# Minibinder design against a Morganellaceae phage protein

The target is a phage protein from Morganellaceae.

Target sequence: MNMTQKTPWNPCQKAIQRVKDPLPIPTECHYCNGDVTIAHHENVFGKAYSKWPWLYICTECRAYVGMHPFTDIPLGTLADKATRNARMSGHRHFEEMRDKIGFERTDAYKFLAKRLGINFRKCHFGWFDIDTCYRAKEICENMIIKRGSNYE

Starting binder sequence: MSLEEEIGELLFQIMAAFFVVGDPDEGEELLKDFAEEKGISVEELKKIILDEDKVEEYFEIAEKIFEEKFKGSEAVKNMEELRKYLLYTLR

Predicted structure:
Amino acid sequence: MNMTQKTPWNPCQKAIQRVKDPLPIPTECHYCNGDVTIAHHENVFGKAYSKWPWLYICTECRAYVGMHPFTDIPLGTLADKATRNARMSGHRHFEEMRDKIGFERTDAYKFLAKRLGINFRKCHFGWFDIDTCYRAKEICENMIIKRGSNYE
Amino acid sequence: MSLEEEIGELLFQIMAAFFVVGDPDEGEELLKDFAEEKGISVEELKKIILDEDKVEEYFEIAEKIFEEKFKGSEAVKNMEELRKYLLYTLR
Repeated sequence: MNMTQKTPWNPCQKAIQRVKDPLPIPTECHYCNGDVTIAHHENVFGKAYSKWPWLYICTECRAYVGMHPFTDIPLGTLADKATRNARMSGHRHFEEMRDKIGFERTDAYKFLAKRLGINFRKCHFGWFDIDTCYRAKEICENMIIKRGSNYE
Repeated sequence: MSLEEEIGELLFQIMAAFFVVGDPDEGEELLKDFAEEKGISVEELKKIILDEDKVEEYFEIAEKIFEEKFKGSEAVKNMEELRKYLLYTLR
């Protein structure tokens, strides 16, 4: 039997079953109400670097989000460039805080979720709107500053 | 492909996920897929990557690939910051 290459139109069912709390497939952009389609990284970025190089992308405003590998399940909500930058910046500060404070990863997410006032199970940077990303960044920055190193 | 080269490639893919896609959760998914393929836990994988005798080699491989693929980009100019971020993620 030939190995059939998996695509978002023929995803790996085993991979789908492993995704916890899957988000719905986006069909309409929450920024501009434009249609959402599947695009390959090559068509959006000019090259493909990922083992799963597929995006949901708005055909009008070009907000996008990736998919869980070998699935058609979005990793988060559609994001414009400003939101993507804020997600990455917030996540970087969260990981720095976790390292410097010594949080176990689950405890760090529980701390962040509590300070954001959201359900722990929904505390994913890929799910955050830009305002939530800024709040998360500030929470993590403040925690790093308050604890500091022993020499500060 | 040696284990060192496989881990270097994994780290490169995580760096590209951060830089190109801008989705912080994809990196964790890539770690999970690699660990499952090797039949180990994610925590065991992270310990292997962070082995003090090997970690520099893994990152040098990943960074060389990244520099070749993204020559002239802003990310290449900030490679030290990208390494630092990835190290935080792995710890």

All structures and binding effects here are computed predictions that would need confirming by experiment.

## The target's His91 helix and Tyr49 loop

As long as p.Glu26Asp/p.Tyr85Met is included, the binder is predicted to underperform the running best, here the starting design. Binder Tyr85 lies against target Met88, His91 and Arg92 and hydrogen-bonds to His91, whereas methionine keeps only the Arg92 contact. The shorter binder Asp26 still meets target Leu75 but loses the hydrogen bond to target Ser50. Either loss could matter.

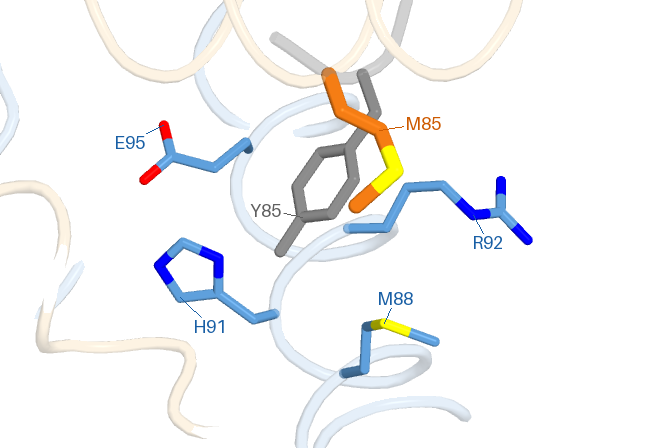
The p.Tyr85Met site, with the old side chain in gray, the new one in orange, and target Met88, His91, Arg92 and Glu95 in blue. Only one of the repeated predictions is pictured each time, with dashes for its possible hydrogen bonds; the text counts only contacts that most of the models share.

The p.Asp23Met/p.Arg91Glu variant's predicted affinity for the target decreases relative to the running best. Binder Met23 touches target Leu75, as the aspartate does. At the binder's C-terminus, Glu91 gives up arginine's salt bridge to target Asp99 and its backbone hydrogen bond to target Arg98. Reversing the charge beside an acidic residue is a plausible cause, although a second salt bridge, from binder Asp33 to target Lys51, also disappears.

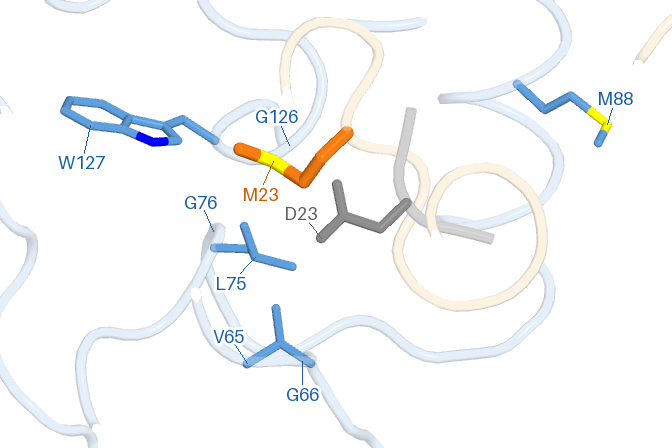
The p.Asp23Met site with target Gly66, Leu75, Met88 and Trp127.

The binder bearing p.Ala16Leu/p.Tyr85Asn is modelled to engage the target far less tightly than the running best does. Binder position 16 rests on target Tyr49 with either side chain, but binder Asn85 loses target Met88 and His91, keeping only Arg92. The binder shifts, and its Val20 leaves target Tyr49. Asparagine may be too small to replace the ring, and leucine's bulk may add to the displacement.

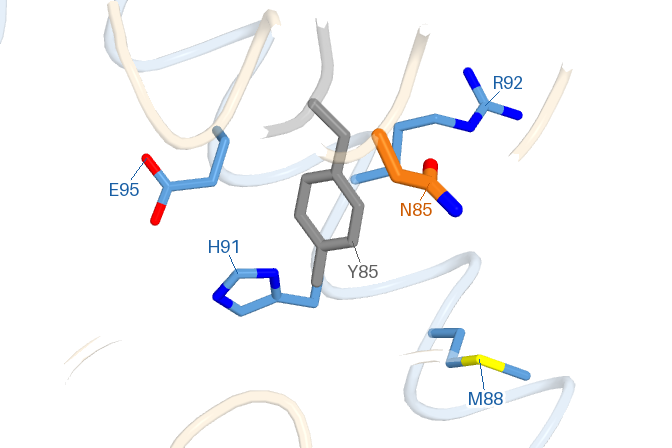
The p.Tyr85Asn site with target Met88, His91, Arg92 and Glu95.

For the p.Val20Asn/p.Glu26Thr variant, the computed binding affinity declines from that of the running best. Binder Val20 offers a nonpolar surface to target Phe45 and Tyr49. Asn20 keeps the first of these contacts and adds a backbone hydrogen bond to target Tyr64, while binder Thr26 loses its hold on target Ser50 and Leu75, and the pose moves. A polar amide probably suits the two aromatic rings less well than valine does.

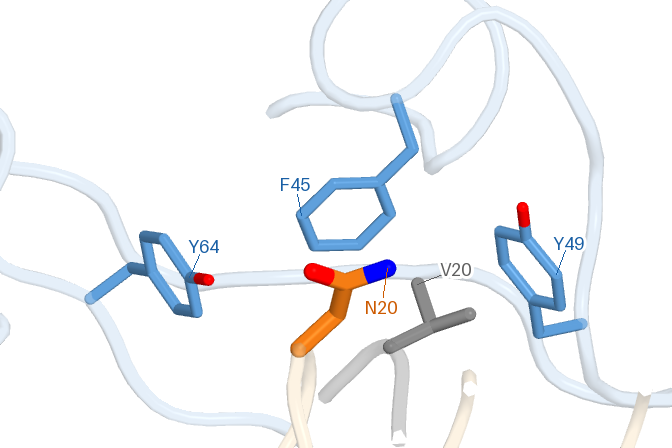
The p.Val20Asn site with target Phe45, Tyr49 and Tyr64.

## The binder's second helix and C-terminal end

The p.Pro24Asp/p.Tyr85Gln variant is one to drop, with far worse predicted binding than the running best. Before the change, binder Pro24 and Tyr85 both sit against target Met88 and His91. The variant cannot be placed reliably on the target, so its contacts are unknown. Removing two rings from the same patch may leave too little to seat the binder.

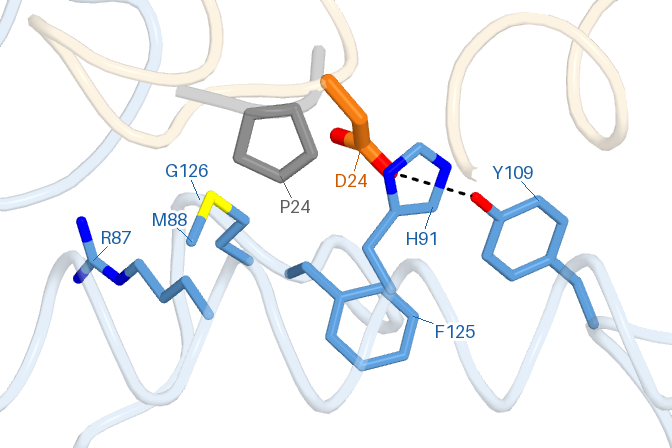
The p.Pro24Asp site with target Arg87, Met88 and His91.

The binder with p.Asp25Phe/p.Arg91Lys is a weaker predicted hit than the running best. Binder Phe25 trades a hydrogen bond to the backbone of target Gly126 for packing against target His124, Phe125 and Gly126. Binder Lys91 preserves both the salt bridge to target Asp99 and the backbone bond to target Arg98. That makes position 25 the likelier cause, with added nonpolar surface perhaps failing to repay a lost polar bond.

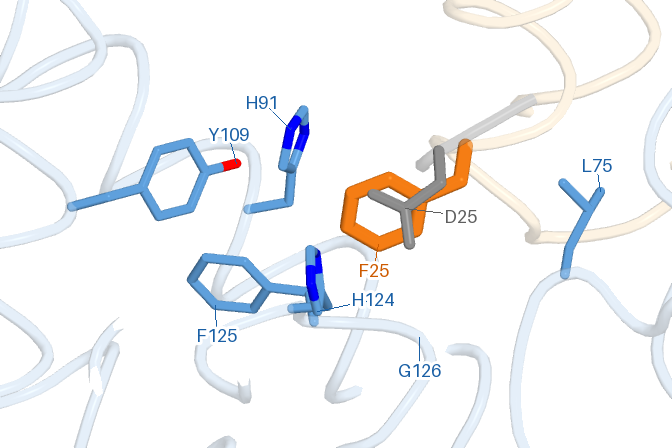
The p.Asp25Phe site with target His124, Phe125 and Gly126.

With p.Glu29Gly/p.Tyr88Asn included, the binder is expected to fall far short of the running best. Binder Gly29 has no side chain to replace glutamate's hydrogen bond to target His68 or its packing against His68 and Pro69. Binder Asn88 keeps a backbone bond to target Arg98 but loses tyrosine's broad contact with target Glu95, Glu96 and Asp99. Binder Arg91 also lets go of its partners, so the large decline may reflect damage at two separate sites.

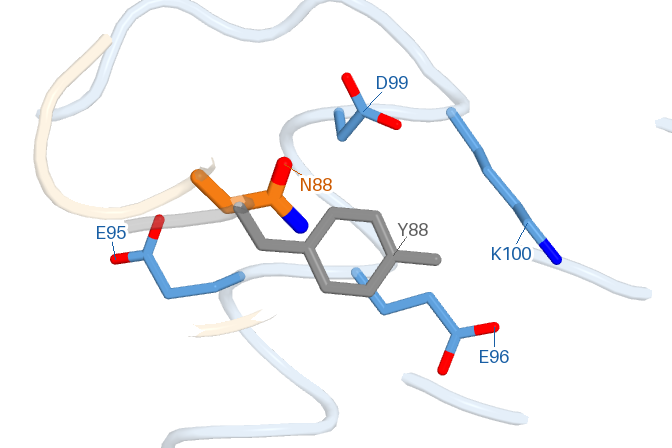
The p.Tyr88Asn site with target Glu95, Glu96, Asp99 and Lys100.

## Around the turn between the binder's first two helices

The p.Val21Leu/p.Pro24Gly variant's predicted affinity is maintained at about the level of the running best, which stays unchanged. Binder Val21 only grazes the target, whereas Leu21 reaches target Gly66. Binder Gly24 gives up proline's packing against target Arg87, Met88 and His91. Elsewhere, a salt bridge forms between binder Glu81 and target Arg92 as the one between binder Asp33 and target Lys51 breaks. Gains and losses may roughly cancel.

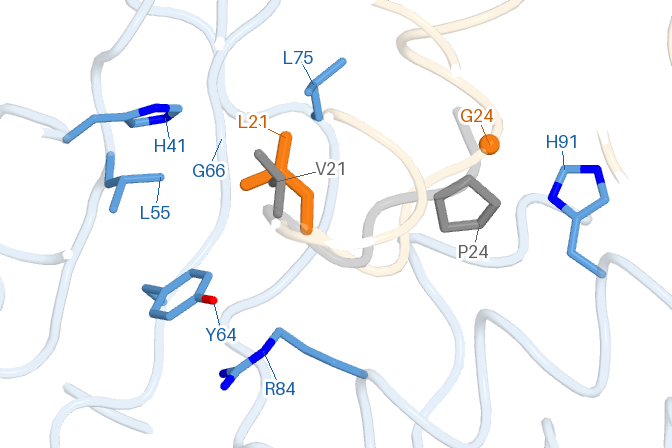
The p.Val21Leu/p.Pro24Gly sites with target Tyr64, Gly66, Arg84 and His91.

The binder bearing p.Val21Phe/p.Asp25Glu is predicted to engage the target much less tightly than the running best does. Binder Phe21 gains contacts with target His41, Phe45 and Tyr49, but binder Glu25 loses the bond to target Gly126. Binder Phe12 also leaves target Tyr49, and binder Phe18 and Pro24 leave target Met88. The large ring may win its own contacts at its neighbours' expense.

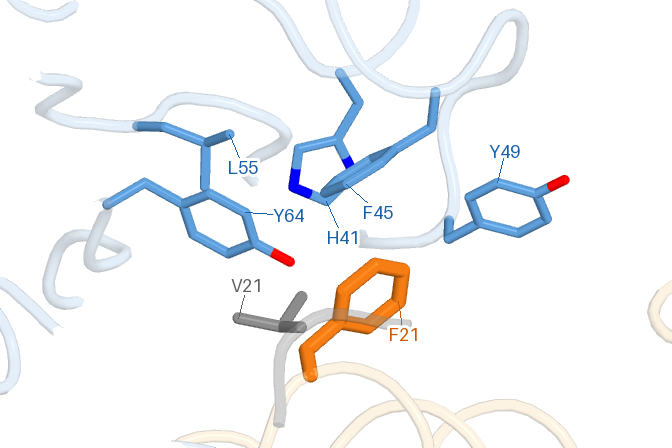
The p.Val21Phe site with target His41, Phe45 and Tyr49.

For the p.Pro24Gly/p.Glu26Leu variant, modelled affinity declines against the running best. Binder Gly24 again sheds proline's contacts, and binder Leu26 touches target Pro69 and Leu75 but has no polar group for target Ser50. Since Gly24 is tolerated alongside Leu21, the cost may lie at position 26, unless Leu21 compensates in that earlier pair.

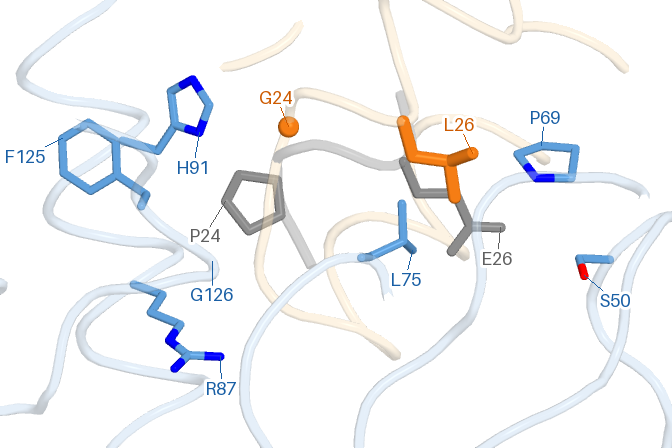
The p.Pro24Gly/p.Glu26Leu sites with target Ser50, Pro69, Leu75 and His91.

The p.Gly22Gln/p.Glu26Tyr variant is a keeper, predicted to bind better than the running best. Where binder Gly22 hardly reaches the target, Gln22 hydrogen-bonds to target Arg84 and Asn85 and lies against Arg84 and Met88. Binder Tyr26 retains the target Ser50 bond and Leu75 contact, and adds a hydrogen bond to the backbone of target Trp52. Both side chains combine packing with polar bonds, which plausibly outweighs lost links to target Lys47 and Lys51. Both substitutions are carried forward.

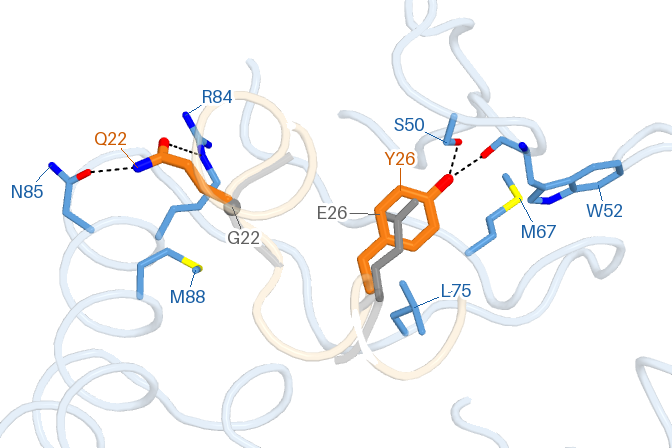
The p.Gly22Gln/p.Glu26Tyr sites with target Ser50, Trp52, Leu75, Arg84 and Asn85.

## The binder's fifth helix and the target from Met88 to Arg105

The binder with p.Asp33Glu/p.Tyr85His is a stronger predicted hit than the running best, and takes its place. Binder Asp33 has no stable contact at this stage, while the longer Glu33 reaches target Lys51. Binder His85 reproduces tyrosine's contacts with target Met88, His91 and Arg92, including the His91 hydrogen bond. A smaller polar ring seems sufficient, but the contacts do not establish which substitution brings the gain.

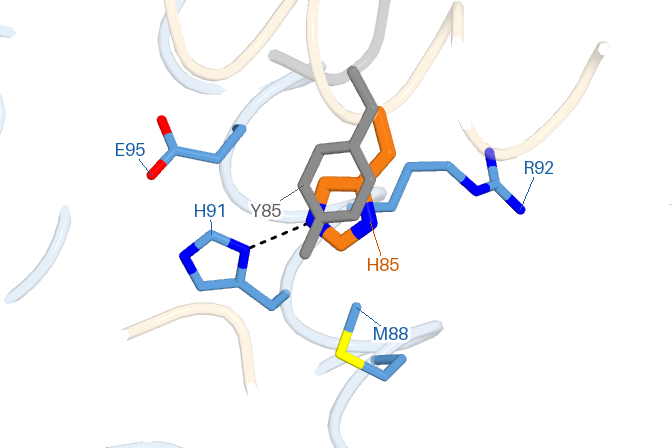
The p.Tyr85His site with target Met88, His91, Arg92 and Glu95.

As long as it carries p.Val21Ala/p.Tyr88Leu, the binder is expected to underperform the running best. In the running best's model, binder Val21 now nestles against target Phe45 and Tyr49 and makes a backbone bond to target Tyr64, interactions that Ala21 largely loses. Binder Leu88 still covers target Glu96 and Asp99 but misses Glu95, and the binder shifts. Both smaller side chains probably fill their sites less well.

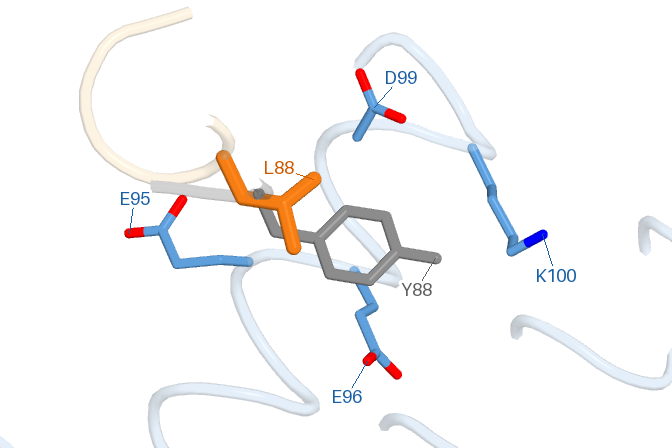
The p.Tyr88Leu site with target Glu95, Glu96, Asp99 and Lys100.

The p.Asp23Glu/p.Thr89Pro variant's computed affinity falls far below that of the running best. Binder Glu23 turns a marginal contact into a hydrogen bond to the backbone of target Gly66, but binder Pro89 loses threonine's backbone bond to target Arg105. The pose changes, and binder Tyr26 parts from target His41, its hydrogen-bond partner in the running best. Proline restricts the backbone and lacks an amide hydrogen, so it may distort the end of the helix.

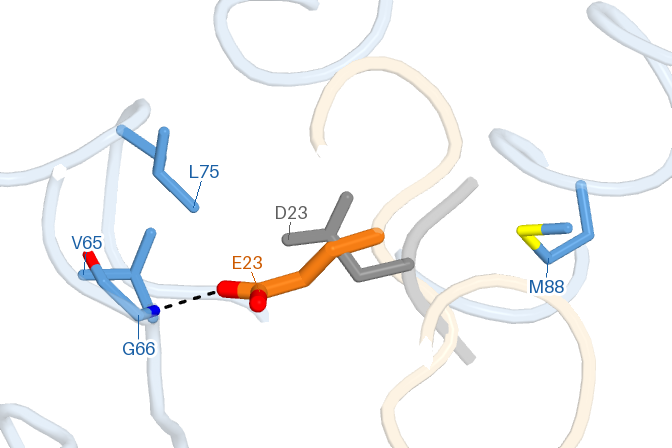
The p.Asp23Glu site with target Val65, Gly66, Leu75 and Met88.

The binder bearing p.His85Tyr/p.Thr89Pro is predicted to hold the target far less tightly than the running best does. The bond to target Arg105 is lost again, and in the shifted pose binder Tyr85 keeps none of histidine's contacts. Tyrosine fits this site in earlier designs, so suspicion falls on the proline shared with the previous variant.

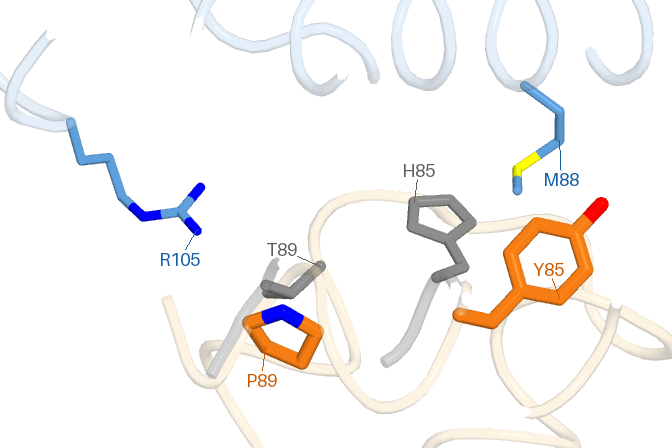
The p.His85Tyr/p.Thr89Pro sites with target Met88 and Arg105, with the old binder laid onto the new pose.

## The whole interface

The best design overall carries p.Gly22Gln/p.Glu26Tyr/p.Asp33Glu/p.Tyr85His. It is predicted to bind far better than the starting design, and its interface is modelled with confidence.

Final binder sequence: MSLEEEIGELLFQIMAAFFVVQDPDYGEELLKEFAEEKGISVEELKKIILDEDKVEEYFEIAEKIFEEKFKGSEAVKNMEELRKHLLYTLR

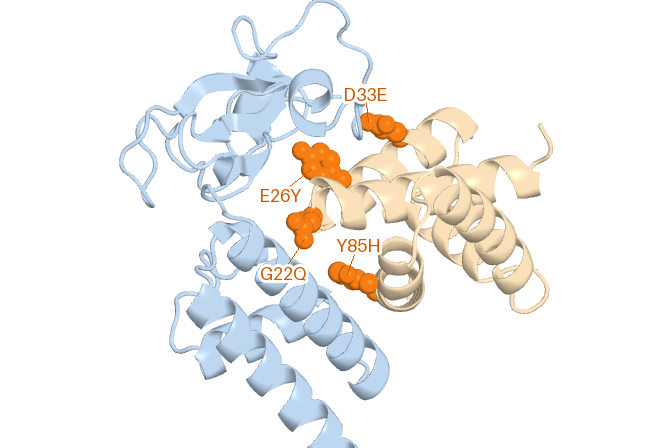
The final complex, with the target in pale blue, the binder in pale orange and the side chains that differ from the start as orange spheres.

Because substitutions come in pairs, preferences at single positions are inferences. Around the binder's first turn, the predictions favor medium-sized nonpolar residues such as Val20 and Val21 against target Phe45 and Tyr49, and a long polar side chain, Gln22, for target Arg84 and Asn85. Binder position 26 does best when it both packs and hydrogen-bonds, as Tyr26 does near target His41 and Ser50. Further along, binder Glu29 and Glu33 have the length to reach target Ser50 and Lys51.

Toward the binder's C-terminus, the predictions favor a hydrogen-bonding ring at 85 for target Met88, His91 and Arg92, and a broad aromatic side chain at 88 over target Glu95, Glu96 and Asp99. They also favor keeping the backbone bond from binder Thr89 to target Arg105, and a positive charge at binder 91 for target Asp99. Binder changes to avoid, on these predictions, are proline at 89, nonaromatic residues at 85 or 88, an acid at 91, glycine at 29, phenylalanine or alanine at 21, and larger replacements for Asp25.